Designing a minibinder against a TIGR03643 family protein from unclassified Pelagibacteraceae

Target sequence: MKFSVSEISDIIELAWDDQTDFSHITKLYNIDEGEVKKIMKKNIKRKSYEIWRKRIAQRSAQKTQLKGRAHG

Starting binder: SAVRRFREAARAILRDEEPSESAREDFEDLRELALELLEEGELSGEEESEIYRFLADVRAFIAARLGGKSRRAERLKRRIRRLLDRIVEVFERQ

Folding the sequences together gives this model.
């Protein structure tokens, strides 16, 4: 699915939210978590992407982020 | 300068005294200024991530204030101010 520059910016902002809610992004844009990761990787610098990945992983480890329990 | 306009736009949104009915328009203006900084600056990935985190926090702050979540709004406001100071410092040292 092709997204406008404005939509890409919105997806990036939602992904960076401190309470990142992939189900909300999925409902708005009809993309799954894997597609969000692809969009992030394509549209931000590699080091920024690594920082983002560490941030969402740390949030899951620190607290029970049960919304994501279905990804194995 | 672009960073001075960015800082002023951010400060206007953070004012507690006047919840603005134009909050979405104010945020869109801030986003445009942030995109200008991202395009014009030779930024490290860490510096870029700070601008994205800043935008996400401002968006969340606006939502928290509108939803009456005072504790979250105050926490976000402090984070936003710290990020803003770091972003401004990056561009003023150019």
């Amino acid at each position: 699915m092709k997204f406008s520059v404005s939509e890409i910016s919105d997806i990036i902002e939602l992904a960076w939210d401190d309470q990142t809610d992939f189900s909300h992004i999925t409902k708005l844009y009809n993309i799954d978590e894997g597609e969000v990761k692809k969009i992030m990787k394509k549209n931000i610098k590699r080091k920024s992407y690594e920082i983002w990945r560490k941030r969402i992983a740390q949030r899951s480890a620190q607290k029970t982020q049960l919304k994501g329990r279905a990804h194995g | 300068s672009a960073v001075r306009r960015f800082r002023e736009a951010a400060r206007a949104i953070l004012r507690d005294e006047e919840p603005s009915e134009s909050a979405r328009e104010d945020f869109e203006d801030l986003r445009e200024l942030a995109l200008e900084l991202l395009e014009e600056g030779e930024l490290s990935g860490e510096e870029e991530s700070e601008i994205y985190r800043f935008l996400a926090d401002v968006r969340a702050f606006i939502a928290a204030r509108l939803g009456g979540k005072s504790r979250r709004a105050e926490r976000l406001k402090r984070r936003i101010r710290r990020l803003l100071d770091r972003i401004v410092e990056v561009f003023e040292r150019q």

All structures and changes in binding here come from computation, not measurement.

Step 1. Problem: In the binder, Glu46 touches target Ile51, Tyr52 lies against target Ile12, Trp16 and Ile44, Arg59 forms salt bridges with target Asp10 and Glu13, and Leu76 grazes target Asp18. What follows from serine, leucine, lysine and valine in their respective places? Solution: Predicted affinity decreases sharply, and no reliable pose emerges. Leucine may underfill the tyrosine's hydrophobic site, though any of the mutations could be responsible. The start remains the running best, which changes only when a variant outranks it.

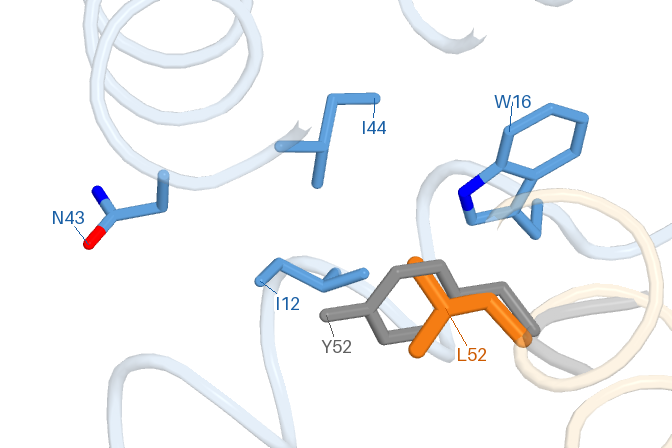
Leucine in place of Tyr52, overlaid on the earlier pose near target Ile12, Trp16 and Ile44, with the old side chain gray, the new orange and target residues blue. These views use one predicted model apiece and draw its polar contacts as dashes; a bond that most other predictions lack is treated as absent in the text.

Step 2. Problem: How does the binder fare with methionine in place of Ala56, which rests on target Trp16, and glutamine in place of the salt-bridging Arg59? Solution: It ranks far worse and cannot be placed with confidence. Methionine may crowd the tryptophan, and glutamine has no charge to offer the target's acids.

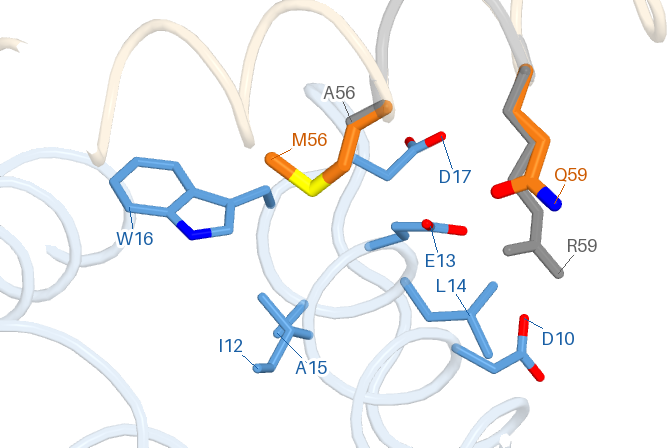
Binder Met56 and Gln59 overlaid near target Asp10, Glu13 and Trp16.

Step 3. Problem: Binder Arg31 pairs with target Glu13. What happens with tyrosine there and methionine in place of Tyr52, beside target Trp16? Solution: This is expected to be a much weaker binder, with an uncertain pose. It gives up both a charge pair and a flat ring, and either could matter.

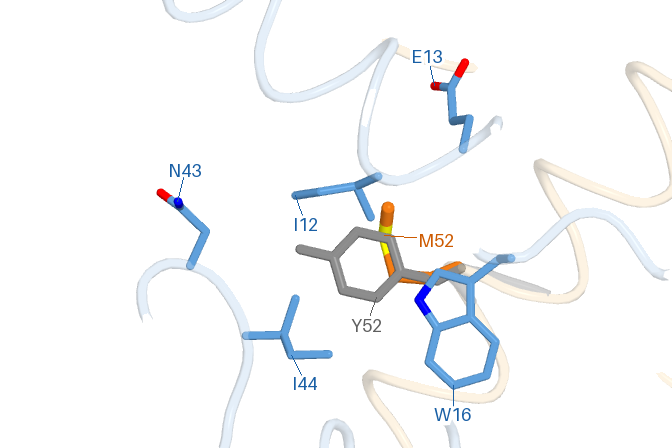
Methionine in place of Tyr52, overlaid near target Ile12, Trp16 and Ile44.

Step 4. Problem: Binder Phe27 and Arg31 both meet target Glu13, while Asp85 has no steady contact. What comes of methionine in place of each of the first two, glutamate in place of Asp85 and alanine in place of Tyr52? Solution: The mutations are expected to reduce affinity greatly, and no dependable complex results. Alanine probably leaves the target's hydrophobic patch uncovered.

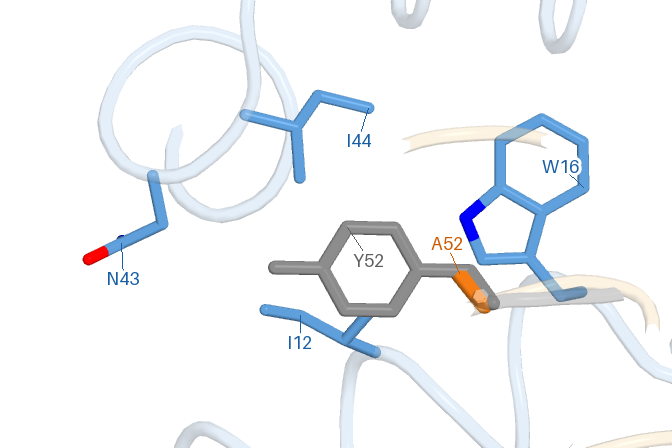
Alanine in place of Tyr52, overlaid near target Ile12, Trp16 and Ile44.

Step 5. Problem: Binder Leu43 hydrogen-bonds through its backbone to target Lys45, and binder Glu48 to target Ser48 and the Lys45 backbone. What if they become isoleucine and leucine, with leucine in place of Phe27 and alanine in place of Arg31? Solution: The variant ranks far worse and has no trustworthy pose. Leucine cannot make glutamate's side-chain hydrogen bonds, one plausible cost among several.

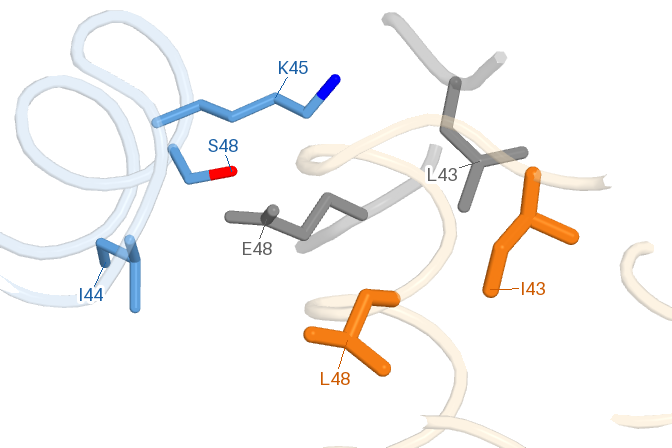
Binder Leu48 and Ile43 overlaid near target Ile44, Lys45 and Ser48.

Step 6. Problem: Binder Leu35, Ala60 and Leu76 just brush target Ser9, Asp17 and Asp18, respectively. What about phenylalanine in place of both leucines, valine in place of Ala60 and histidine in place of Arg59? Solution: Predicted affinity decreases steeply, with the pose unresolved. Histidine, shorter and mostly neutral, probably cannot sustain arginine's salt bridges.

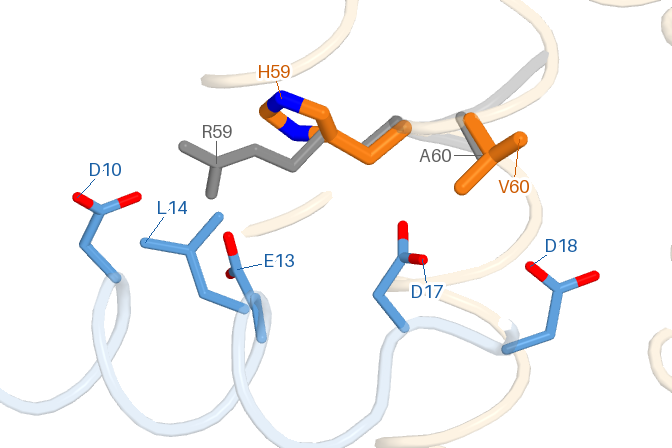
Binder His59 and Val60 overlaid near target Asp10, Glu13 and Asp17.

Step 7. Problem: What is the effect of proline in place of Glu46, next to target Ile51, and isoleucine in place of Tyr52, on the hydrophobic patch? Solution: A far weaker binder is expected, with no settled placement. Isoleucine may lack the ring's reach, and proline may disturb the start of the binder's third helix.

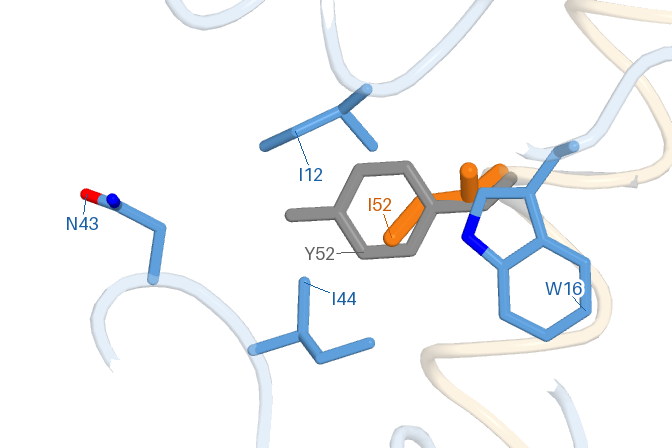
Isoleucine in place of Tyr52, overlaid near target Ile12, Trp16 and Ile44.

Step 8. Problem: Neither Phe6 nor Arg81 of the binder steadily touches the target. What happens with leucine in place of Phe6 and glutamate in place of Arg81? Solution: The design ranks better and becomes the running best, carrying both forward. Neither new residue makes steady contact. Elsewhere, binder Arg31 gains a salt bridge to target Asp10, Ser49 leaves target Ile51, and Arg79 moves away from the like-charged target Arg55. Any benefit is presumably indirect.

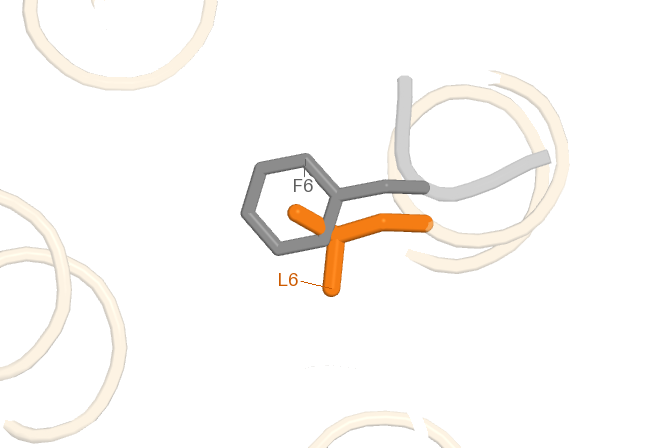
Leucine in place of Phe6, with no target residue close enough to draw.

Step 9. Problem: Binder Arg72 forms a salt bridge with target Asp18. How does aspartate there fare, with glutamine in place of the hydrogen-bonding Glu48 and leucine in place of both Ala56 and Arg59? Solution: Predicted affinity decreases greatly, and the pose is uncertain. The binder loses positive charges facing target acids, and the new aspartate may repel target Asp18.

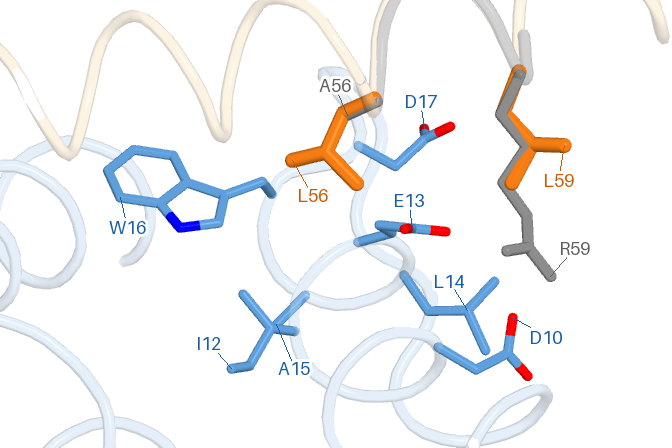
Binder Leu59 and Leu56 overlaid near target Asp10, Glu13 and Trp16.

Step 10. Problem: What follows from phenylalanine in place of Tyr52, beside target Trp16, and glutamine in place of Leu55, which leans on target Glu13? Solution: The pair ranks far worse, without a credible pose. Since the ring is kept, the missing hydroxyl or the lost leucine packing may be responsible.

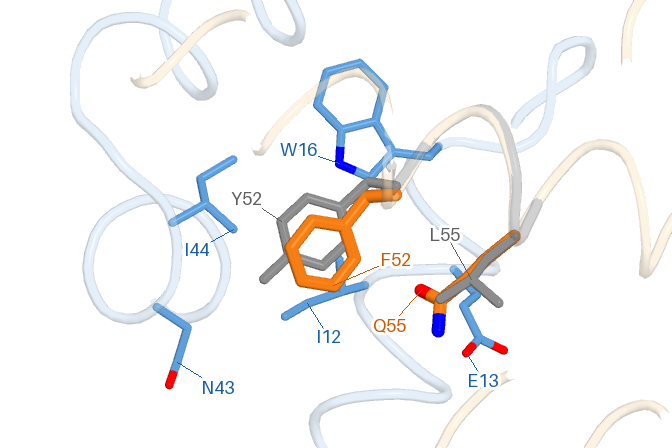
Binder Phe52 and Gln55 overlaid near target Ile12, Glu13 and Trp16.

Step 11. Problem: What about glutamine in place of Phe27, originally against target Glu13, and arginine in place of Glu48, which bonds to target Lys45 and Ser48? Solution: This is expected to reduce affinity markedly, and no firm pose is found. Arginine cannot accept glutamate's hydrogen bonds and may be repelled by the target's lysine.

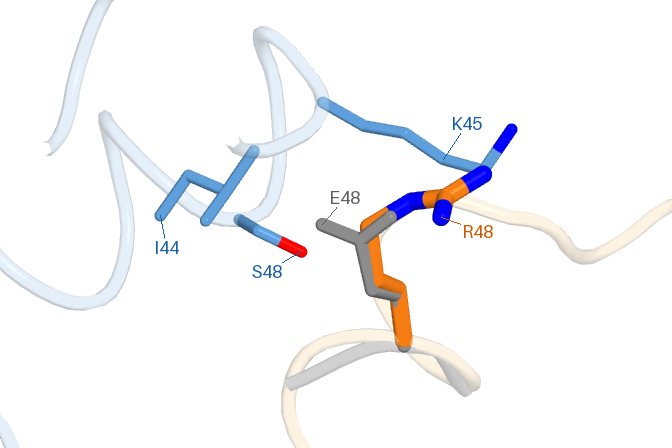
Arginine in place of Glu48, overlaid near target Ile44, Lys45 and Ser48.

Step 12. Problem: Binder Arg53 touches target Trp16 and sits near the like-charged target Arg55. What comes of methionine there, with glutamine in place of Leu35, isoleucine in place of Tyr52 and tryptophan in place of Arg72? Solution: The variant ranks far worse and cannot be positioned reliably. Losing the tyrosine or the salt bridge to target Asp18 may outweigh any relief from repulsion.

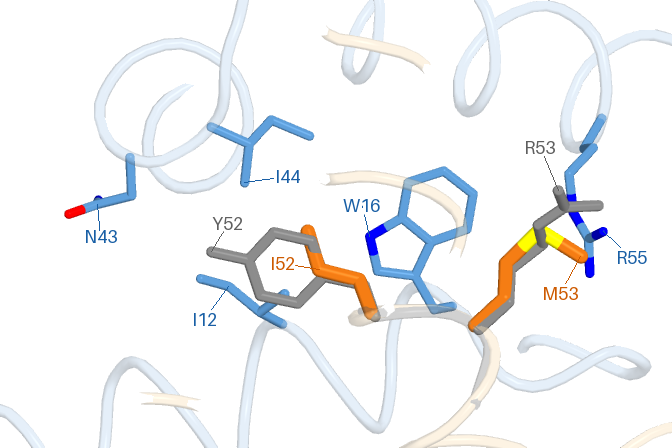
Binder Ile52 and Met53 overlaid near target Trp16, Ile44 and Arg55.

Step 13. Problem: Binder Gly45 makes a backbone hydrogen bond to target Ser48, and Arg79 pairs with target Asp18. What if they become phenylalanine and tryptophan, respectively? Solution: A much weaker binder is expected, its pose undetermined. A side chain at binder position 45 may obstruct the backbone's close approach, and tryptophan cannot form a salt bridge.

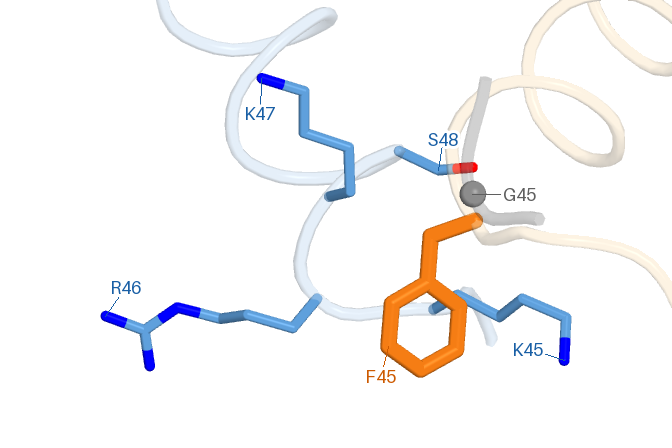
Phenylalanine in place of Gly45, overlaid near target Lys45, Lys47 and Ser48.

Step 14. Problem: Binder Gly45 and Glu48 both bond to target Ser48. How do asparagine and isoleucine in their respective places fare, with asparagine in place of Arg53 and arginine in place of Ala60? Solution: Predicted affinity decreases sharply, and no convincing complex appears. Disrupted hydrogen bonding around target Ser48 is one likely contributor.

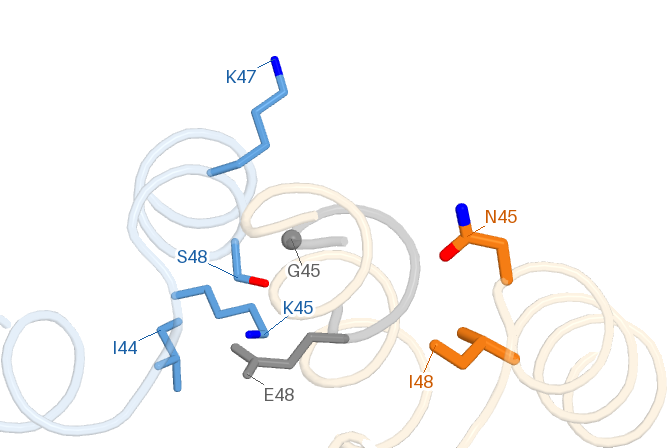
Binder Ile48 and Asn45 overlaid near target Ile44, Lys45 and Ser48.

Step 15. Problem: Binder Arg31 now touches target Ser9 and pairs with target Asp10 and Glu13. What happens with glutamine there, methionine in place of both Tyr52 and Leu55, and isoleucine in place of Arg72? Solution: The design ranks far worse, with no dependable pose. Removing salt bridges along with the tyrosine probably costs too much.

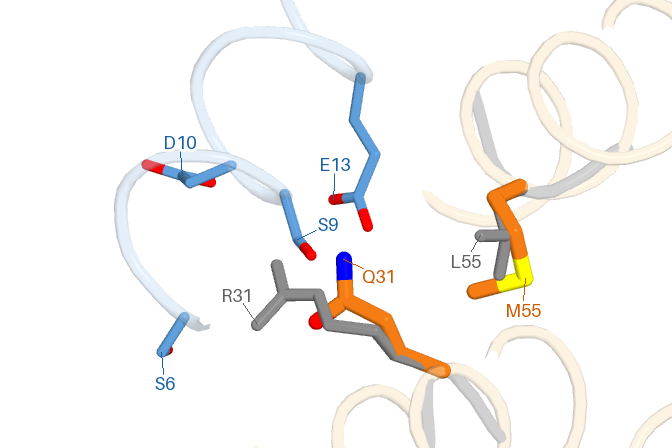
Binder Gln31 and Met55 overlaid near target Ser9, Asp10 and Glu13.

Step 16. Problem: What is the effect of methionine in place of the salt-bridging Arg31 and glutamate in place of Gly45, beside target Ser48? Solution: The pair is expected to reduce affinity greatly, leaving the placement in doubt. Methionine lacks arginine's charge, and glutamate may not fit where glycine does.

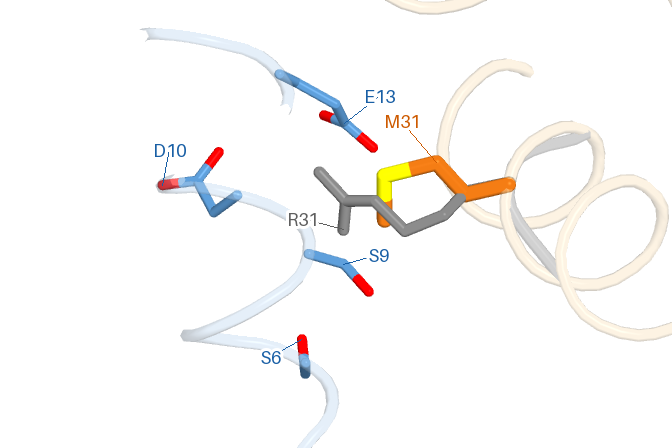
Methionine in place of Arg31, overlaid near target Ser9, Asp10 and Glu13.

Step 17. Problem: Binder Ile13, Glu28 and Ile62 have no steady target contacts. What follows from leucine in place of both isoleucines, alanine in place of Glu28 and valine in place of Arg53, near target Trp16 and Arg55? Solution: Predicted affinity increases, and all these mutations enter the running best. Val53 nestles against target Trp16 and Arg55, while the other new residues still lack steady contacts. Binder Ser49 regains target Ile51, and Arg31 and Tyr52 now press on target Glu13, though Phe27 leaves it and the salt bridges to target Asp10 disappear. Trading repulsion for compact packing plausibly helps, but valine is not tested alone, and methionine and asparagine also removed the charge in variants that ranked far worse.

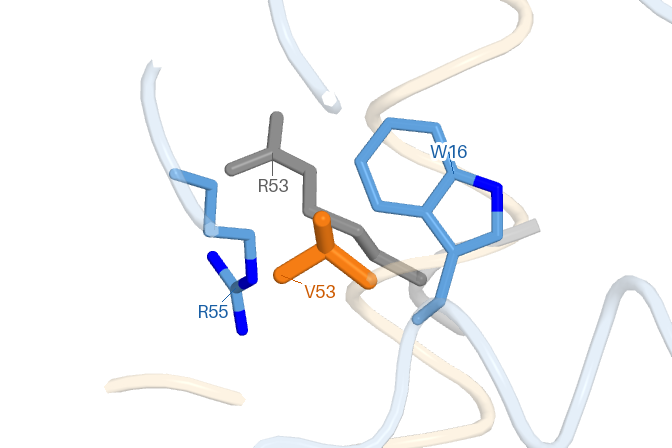
Valine in place of Arg53, beside target Trp16 and Arg55.

Step 18. Problem: What about histidine in place of Arg31, which pairs with target Glu13, and tyrosine in place of Glu48, which bonds to target Lys45 and Ser48? Solution: The result ranks far worse and lacks a reliable pose. Neither ring is likely to reproduce the original polar contacts.

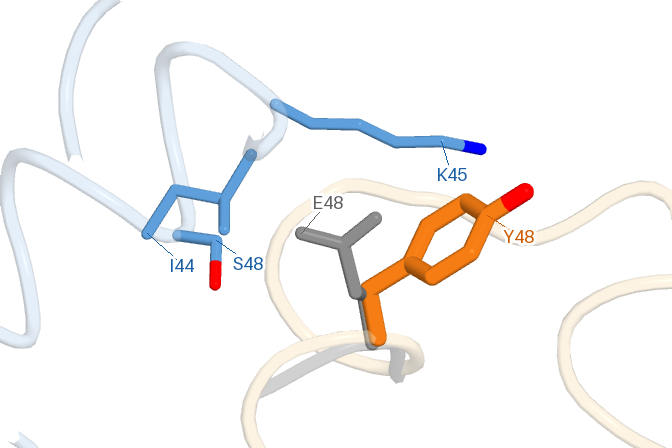
Tyrosine in place of Glu48, overlaid near target Ile44, Lys45 and Ser48.

Step 19. Problem: How does the binder fare with lysine in place of Arg31, at target Glu13, and asparagine in place of Ala60, which grazes target Gln19? Solution: It is expected to be a much weaker binder and is set aside. Yet Lys31 bonds to target Ser9, Asp10 and Glu13, and Asn60 bonds to target Asp17 and touches Gln19. Binder Ala56 loses target Trp16 and Tyr52 loses target Glu13, which may matter, but the contacts do not clearly explain so large a drop.

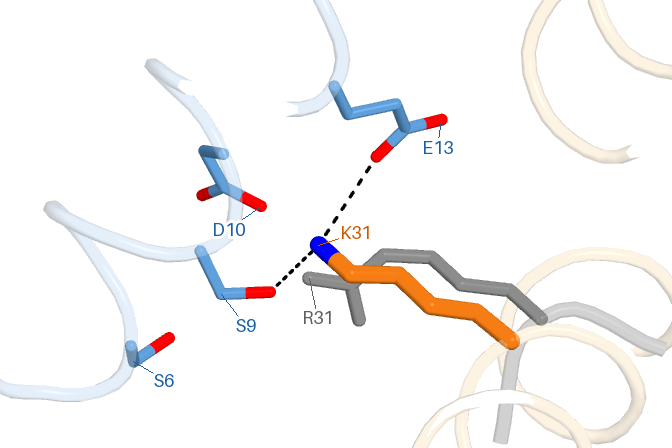
Lysine in place of Arg31, beside target Ser9, Asp10 and Glu13.

The overall best is the design from step 17, which includes the mutations of step 8. It ranks far better than the start, and its interface is predicted with confidence.

Final binder: SAVRRLREAARALLRDEEPSESAREDFADLRELALELLEEGELSGEEESEIYVFLADVRAFLAARLGGKSRRAERLKRRIERLLDRIVEVFERQ

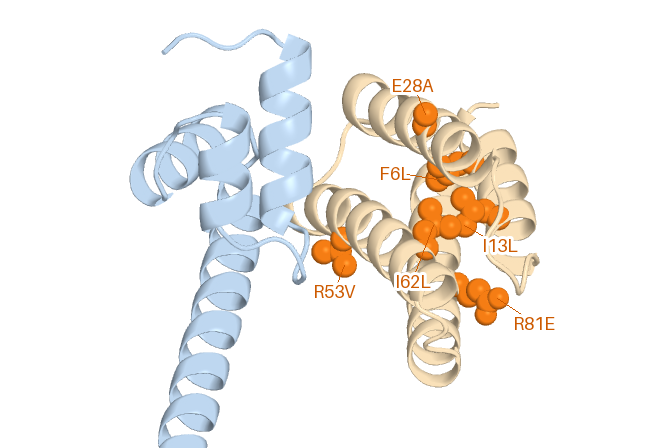
The whole final complex, with the target pale blue, the binder pale orange and side chains that differ from the start as orange spheres.

The predictions favor covering target Trp16 and the neighboring Ile12 and Ile44 with binder Tyr52, flanked by the compact Ser49, Val53 and Ala56. They favor arginine at binder positions 31 and 59, facing target Glu13, and glutamate at 48 to hydrogen-bond with target Lys45 and Ser48, supported by the backbone of binder Leu43.

They disfavor variants that replace the tyrosine, these arginines or this glutamate, even conservatively, or that enlarge binder Gly45 or Ala56. Positive charge near target Arg55 also seems worth avoiding, although binder Arg79 remains close to it. Because every step combines mutations, these preferences are inferred from patterns, and no position's contribution is isolated.